# Side-chain edits in a minibinder against a bacterial nuclear transport factor 2 family protein

The surface covered by the binder lay mainly near the N-terminus of its target, a bacterial nuclear transport factor 2 family protein. There, a long, arginine-rich loop bearing two valines led into a helix with a largely basic face, and a short loop and strand from later in the chain completed the site.

Target sequence: MGRRPDPRARDHVRVTAAGRWAKAYERAWRAGDGEAAAALYAEDCVFRSHPFRELEDARAYMRRVVPEAEAPEVWFGEPVEEGDVAAVEYWALLVEPNGTESTIAGLHRIRFGPDGLVAEARDYWHLEPGHRRPPPEWGR

Starting binder, 90 residues: SNLNLAAMSDAQFAKLAQEAADELDAYFDGEIPELSPEVFDSLMAVGELYFPDEMKGAEKMSKEELDEIFADVANFLEEFLAEYEEKMAQ

In silico complex, binder last:
């Protein structure tokens, strides 16, 4: 019986552009730091915050929405990647300033530019009242 | 740290990682007495992003405490570089 470490056992960390984006966004979101989240996107990013919305200014959007929730509990899934494109699932338990609780779960579809910034993004999500924690093993 | 690790390509991050790992090796081997400001900032940024719990209170840490974290960061960066080089060879 031979020892065989699994060199591909990267359970907790992905260091690609998508992995760095996910960690940075997670950090920014938990802190309510809209500027840090905005800095992840190119100034000319082609962005839609929901499939039926018009094109939006990604940086302005992040500056506005990231601070809206108070200290959310957040999970990001392991990115699915091909070339410059990635899809990253997320789940967050949100508390609005008035105490209203909600849960958002979604997927951020991203294309990175050559500088590592998000050049194009589309966000797909479902929002429901109350807190619902992600299922066991979610995001793996 | 003002360094934005998510605002660089994989190739740019690999270069940062290689330079930091090389200088850290020299530092831990006693070949240089201190890290350059650029490498120190890079290590702090990597630590803050990937080892946030360990980096709590880093502004108040002794040199010895930071060295222990930087050793963990070095191992992390070397593992990344090995994986990156393997992928680029495919």
């Amino acid at each position: 019986m031979g020892r065989r470490p699994d060199p591909r056992a990267r359970d907790h960390v992905r260091v690609t552009a998508a992995g760095r984006w996910a960690k940075a966004y997670e950090r920014a979101w938990r802190a309510g730091d809209g500027e840090a989240a905005a800095a992840l996107y190119a100034e000319d990013c082609v962005f839609r915050s929901h499939p039926f919305r018009e094109l939006e200014d990604a940086r302005a959007y992040m500056r506005r929405v990231v601070p809206e929730a108070e200290a959310p509990e957040v999970w990001f899934g392991e990115p699915v990647e091909e070339g410059d494109v990635a899809a990253v699932e997320y789940w967050a338990l949100l508390v609005e300033p008035n105490g209203t609780e909600s849960t958002i779960a979604g997927l951020h579809r991203i294309r990175f530019g050559p500088d590592g910034l998000v050049a194009e993004a589309r966000d797909y999500w479902h929002l429901e009242p109350g807190h619902r924690r992600p299922p066991p093993e979610w995001g793996r | 740290s003002n360094l934005n690790l998510a605002a660089m390509s994989d190739a740019q991050f690999a270069k940062l990682a290689q330079e930091a790992a090389d200088e850290l090796d020299a530092y831990f081997d006693g070949e240089i007495p201190e890290l350059s400001p650029e490498v120190f900032d890079s290590l702090m940024a990597v630590g803050e992003l990937y080892f946030p719990d360990e980096m709590k209170g880093a502004e108040k840490m002794s040199k010895e405490e930071l060295d222990e974290i930087f050793a963990d960061v070095a191992n992390f960066l070397e593992e990344f570089l090995a994986e990156y080089e393997e992928k680029m060879a495919q």

In the starting design, the binder's N-terminal loop and first helix surrounded target Arg20 with backbone hydrogen bonds, a salt bridge from Asp10 and packing from Phe13. On the second helix, Leu49 rested against target Lys23 and Ala24, and Glu48 paired with target Arg27. Binder Tyr50, Phe76 and Phe80 together covered target Val13 and Val15. None of these binders was made or assayed, and all structures and binding effects are predictions.

## Leucine 5 to valine and phenylalanine 28 to leucine

Editing leucine 5 to valine and phenylalanine 28 to leucine gave a predicted gain over the start. Binder Val5 kept the backbone hydrogen bond to target Arg20, while position 28, in the first helix, had no stable contact before or after. The binder's loop lost contacts with target Asp115 and Leu117, so the interface did not explain the gain, and neither edit could be credited alone. Both were carried forward.

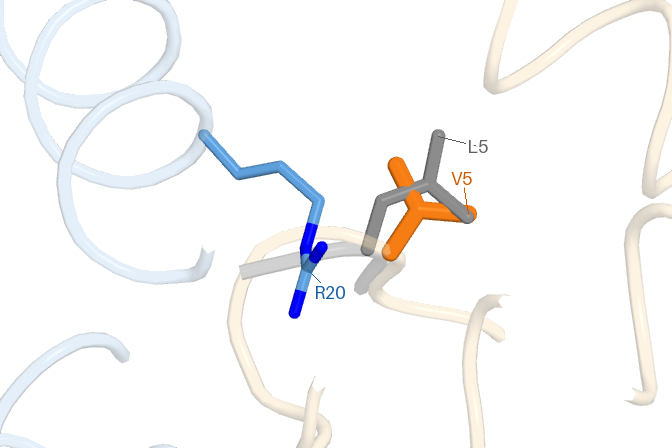
Leucine 5 to valine beside target Arg20, with the old side chain in gray, the new one in orange and the target in blue. Here and below, any dashes link polar atoms that lie close in one sampled model; some don't hold up in repeat predictions, and the text doesn't count them.

## Tyrosine 50 to phenylalanine

Computed binding went up sharply on changing tyrosine 50 to phenylalanine. In the second helix, the tyrosine had lain against target Val13, Val15 and Lys23 and hydrogen bonded to the backbone of Arg14. Phenylalanine gave up that bond, kept the packing and added contact with target Arg20, although binder Glu48 lost its salt bridge. A site lined by valines and the aliphatic stems of basic residues probably suited a ring with no hydroxyl to desolvate. The edit was kept.

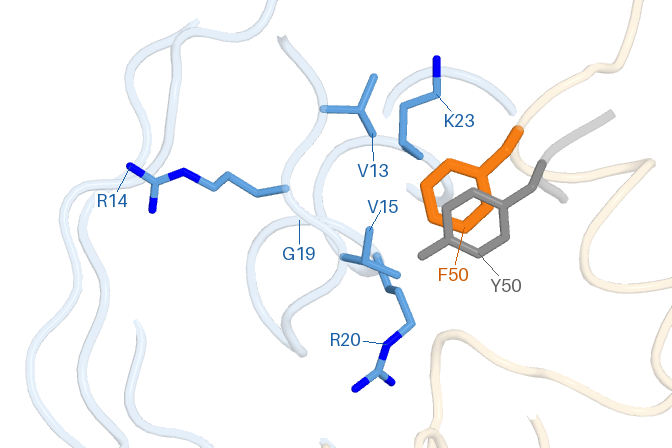
Tyrosine 50 to phenylalanine among target Val13, Arg14, Val15, Arg20 and Lys23.

## Asparagine 75 to tyrosine

The edit of asparagine 75 to tyrosine was predicted to be neutral. Neither side chain engaged the target steadily from this third-helix position, and asparagine was retained.

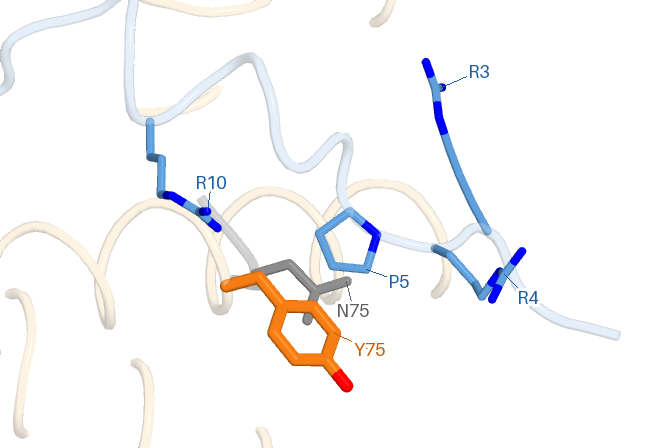
Asparagine 75 to tyrosine, with target Arg3, Arg4, Pro5 and Arg10.

## Leucine 49 to arginine

Changing leucine 49 to arginine was computed to be strongly unfavorable. Leucine had fitted against target Lys23 and Ala24, whereas the mutant could not be placed reliably on the target. A positive charge was plausibly unwelcome on this basic helix, and the edit was discarded.

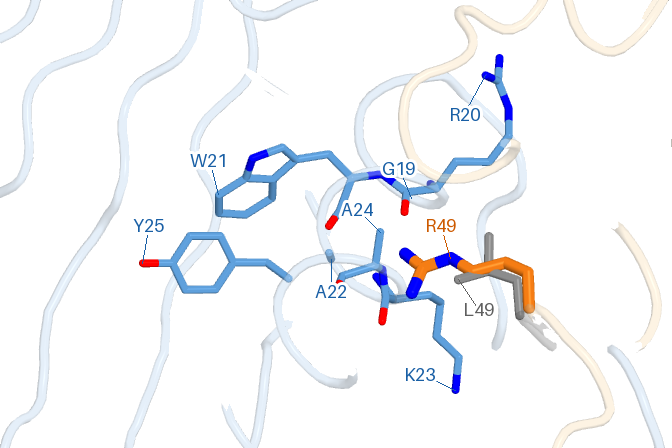
Leucine 49 to arginine, overlaid on the earlier design's pose, with target Arg20, Lys23 and Ala24.

## Leucine 49 to tryptophan

A large predicted loss followed the edit of leucine 49 to tryptophan. The leucine's contact with target Lys23 and Ala24 gave way to an uncertain binding arrangement. Because tryptophan is uncharged, the result suggested that room against the target helix was limited. Leucine stayed.

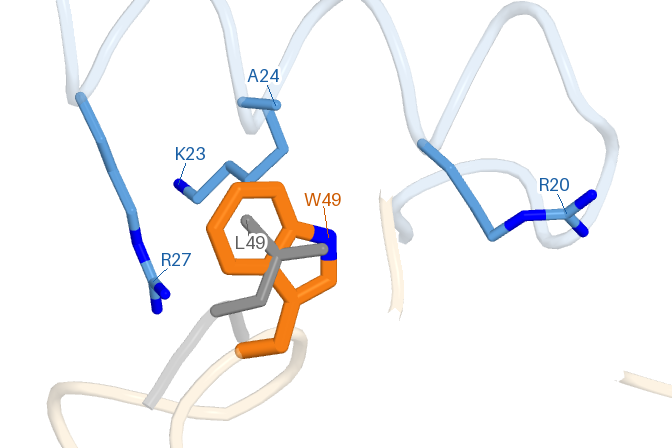
Leucine 49 to tryptophan beside target Arg20, Lys23, Ala24 and Arg27.

## Glutamate 78 to glycine

Computed binding was essentially unchanged by editing glutamate 78 to glycine. This third-helix position had no persistent target contact in either form. A backbone hydrogen bond appeared between binder Ser9 and target Asp115 without evident benefit, and the edit was not kept.

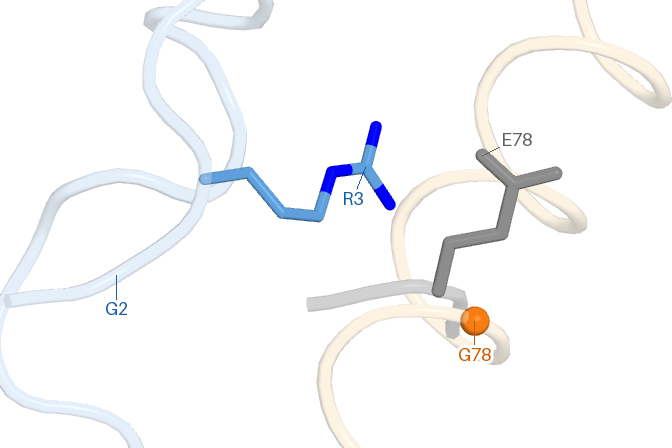
Glutamate 78 to glycine, with target Gly2 and Arg3.

## Valine 5 to glutamine and aspartate 25 to serine

The mutant combining valine 5 to glutamine with aspartate 25 to serine greatly underperformed the best design so far in silico. The backbone of binder Val5 had bonded to target Arg20, while Asp25, in the first helix, had no steady partner. With no dependable model of the new complex, the loss could not be traced to either edit, and both were dropped.

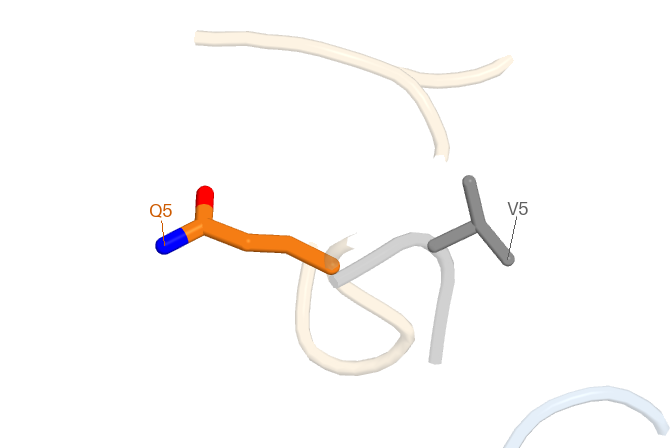
Valine 5 to glutamine, with no target residue near enough to be drawn.

## Phenylalanine 80 to leucine

Editing phenylalanine 80 to leucine was predicted to be deleterious. Leucine still reached target Val15 from the third helix, but binder Phe50 lost its packing against target Val15 and Arg20, and binder Phe76 also parted from Val15. The larger ring may have braced the surrounding hydrophobic cluster, and it was retained.

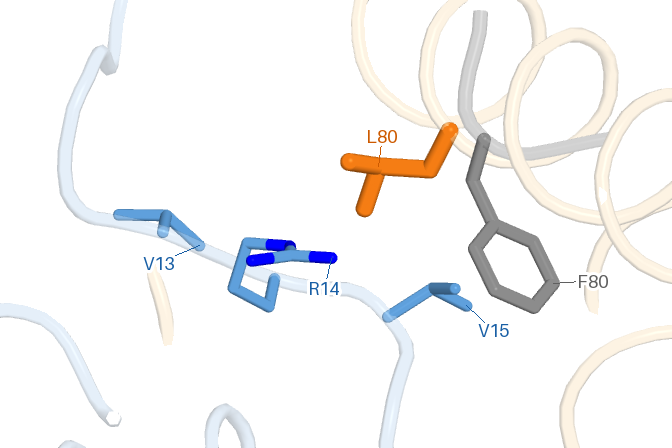
Phenylalanine 80 to leucine beside target Val13, Arg14 and Val15.

## Aspartate 29 to asparagine and glutamate 79 to aspartate

Together, aspartate 29 to asparagine and glutamate 79 to aspartate left computed binding about level. Binder position 29, in the first helix, remained without a stable contact, whereas Asp79 formed a salt bridge to target Arg8 that the glutamate had lacked. Binder Phe13 meanwhile lost contact with target Val15, possibly offsetting the new pair. Neither edit was adopted.

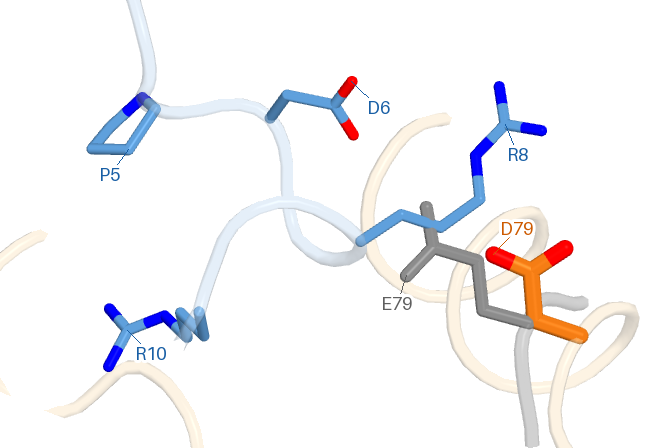
Glutamate 79 to aspartate, with target Pro5, Asp6, Arg8 and Arg10.

## Aspartate 25 to lysine

The charge reversal of aspartate 25 to lysine was computed to be neutral. Neither residue held a steady target contact, which probably explained the tolerance, although binder Phe13 no longer lay against target Val15. Aspartate remained.

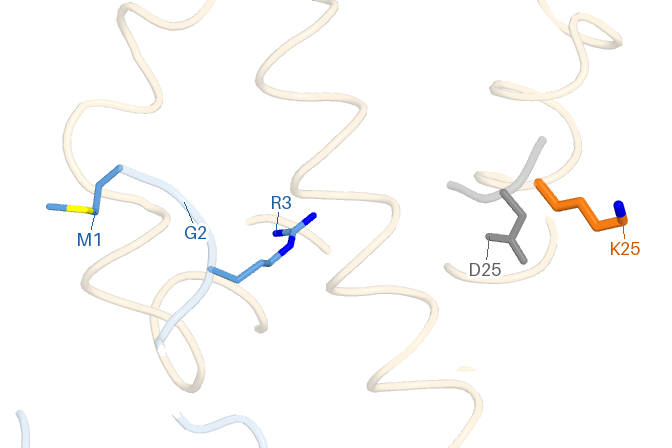
Aspartate 25 to lysine, with target Met1, Gly2 and Arg3.

## Aspartate 10 to tryptophan

Computed binding went down steeply with the edit of aspartate 10 to tryptophan. From the first helix, the aspartate had touched target Thr16, hydrogen bonded to the backbone of Ala17 and formed a salt bridge with Arg20. The mutant had no trustworthy bound geometry, presumably because a bulky indole could not replace the carboxylate's polar interactions. It was set aside.

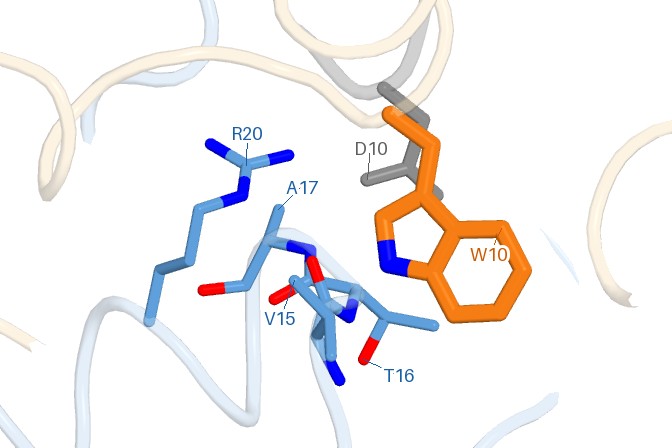
Aspartate 10 to tryptophan, overlaid on the earlier design's pose, with target Val15, Thr16, Ala17 and Arg20.

## Glutamate 79 to arginine

Changing glutamate 79 to arginine brought neither a predicted gain nor a loss. Unlike the glutamate, arginine formed a salt bridge with target Asp11 and a hydrogen bond to the backbone of Arg10, and binder Phe50, Phe51 and Glu54 gained contacts along the same target loop. Such additions may have been worth little in competition with water. The edit was not carried forward.

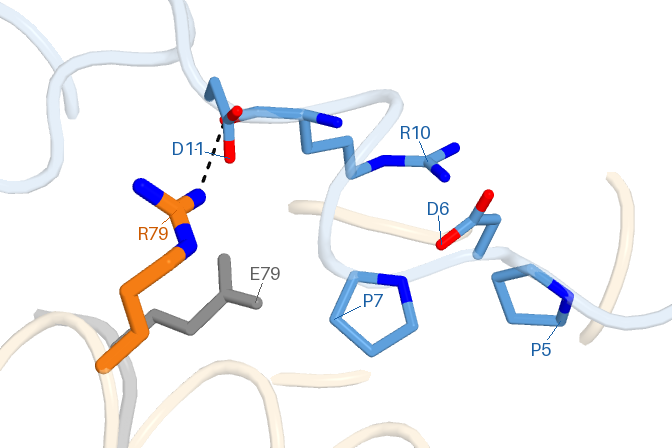
Glutamate 79 to arginine, with target Pro5, Asp6, Pro7, Arg10 and Asp11.

## Phenylalanine 76 to alanine

The edit of phenylalanine 76 to alanine was predicted to be beneficial. The third-helix ring had pressed against target Val15, whereas alanine only grazed Val13 and Val15. Elsewhere, binder Val5 gained packing against target Arg20 and binder Ser9 bonded to the backbone of target Asp115, while binder Asp10 lost contact with target Thr16. Removing the ring may have relieved crowding and let the binder settle differently. This mutant became the best design so far.

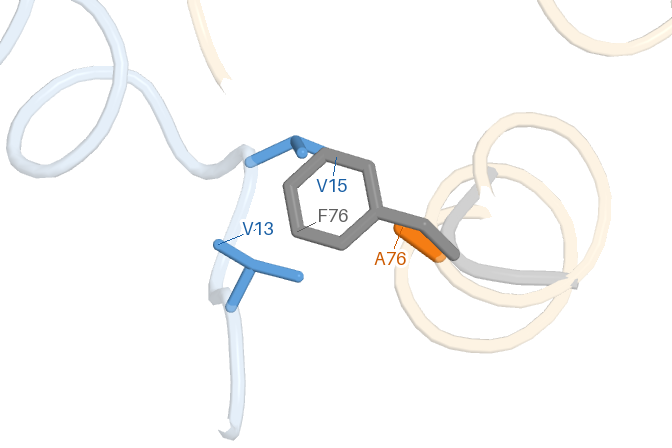
Phenylalanine 76 to alanine beside target Val13 and Val15, with the old binder overlaid on the new pose.

## Leucine 49 to tyrosine

Editing leucine 49 to tyrosine produced a large predicted loss. No reliable complex replaced the one in which leucine met target Lys23 and Ala24, and leucine was again kept. Arginine, tryptophan and tyrosine are all larger than leucine, so excess bulk was the simplest inference covering all three.

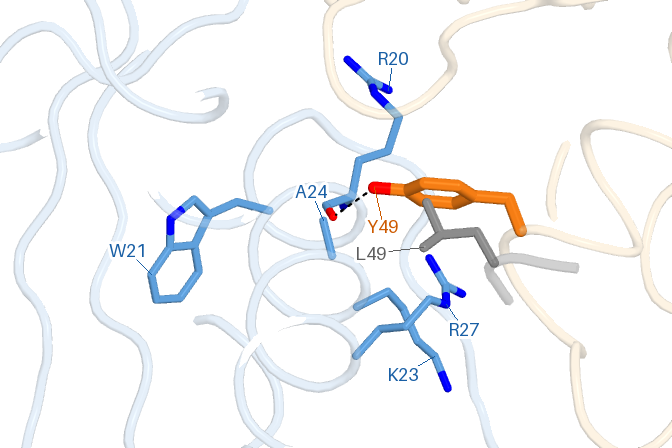
Leucine 49 to tyrosine beside target Arg20, Trp21, Lys23, Ala24 and Arg27.

## Glutamate 78 to aspartate

Shortening glutamate 78 to aspartate made no appreciable difference in silico. Aspartate formed a salt bridge with target Arg3 where glutamate had had no steady partner, but an ion pair so near the chain's end perhaps contributed little. Glutamate was retained.

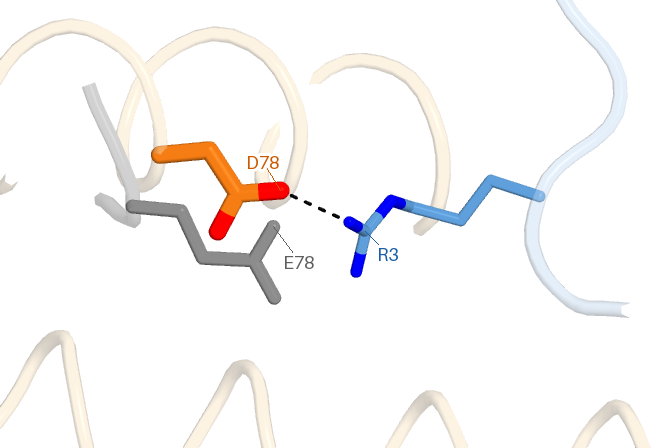
Glutamate 78 to aspartate, with target Arg3.

## Alanine 21 to valine

With the edit of alanine 21 to valine, the mutant outperformed the best design so far in silico. Alanine had made no stable contact from the first helix, and valine only brushed target Arg4. However, binder Asp25 gained a salt bridge to that arginine, binder Ala74 packed against it, and binder Asp72 met target Arg10. The larger side chain may have acted indirectly, adjusting how the helices received the target loop. The edit was kept.

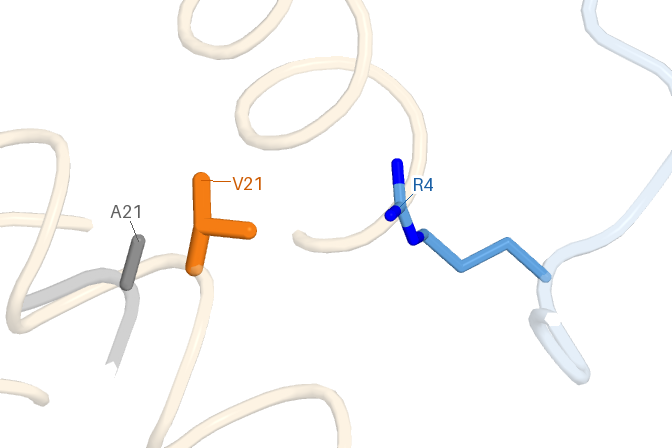
Alanine 21 to valine, with target Arg4.

## The combined edits and the target's preferences

The best design overall carried Val5, Val21, Leu28, Phe50 and Ala76. It showed a large predicted gain over the start, and its interface was modelled with confidence.

Its sequence: SNLNVAAMSDAQFAKLAQEAVDELDAYLDGEIPELSPEVFDSLMAVGELFFPDEMKGAEKMSKEELDEIFADVANALEEFLAEYEEKMAQ

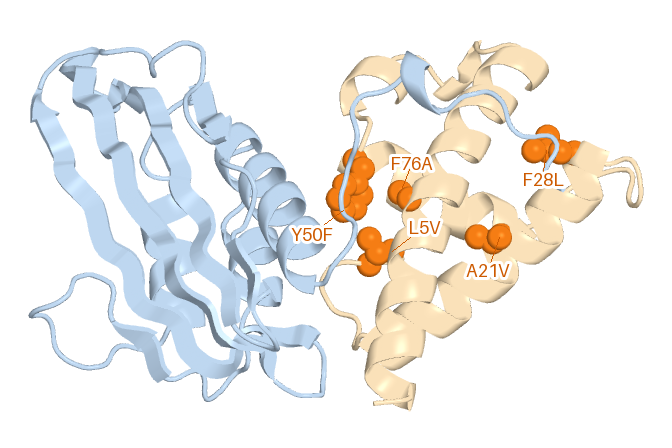
The whole complex, with the target in pale blue, the binder in pale orange and side chains that differ from the start as orange spheres.

The predictions favored an interface centered on target Arg20, the Val13 and Val15 patch, and the helix surface at Lys23 and Ala24. Around Arg20, they favored backbone hydrogen bonds from the binder's N-terminal loop and a small acidic residue at position 10. Over the nonpolar surfaces, they favored leucine at binder position 49, phenylalanine at 50 and 80, and a small side chain at 76, with valine at 21 near the edge of the site.

They disfavored larger residues at binder position 49, tryptophan at 10, a ring hydroxyl at 50, leucine at 80, and glutamine at 5 combined with serine at 25. Edits that added salt bridges from positions 78 or 79 to the target's N-terminal loop left computed binding about level, which suggested that the fit of the central side chains mattered more than extra charge pairs at the rim.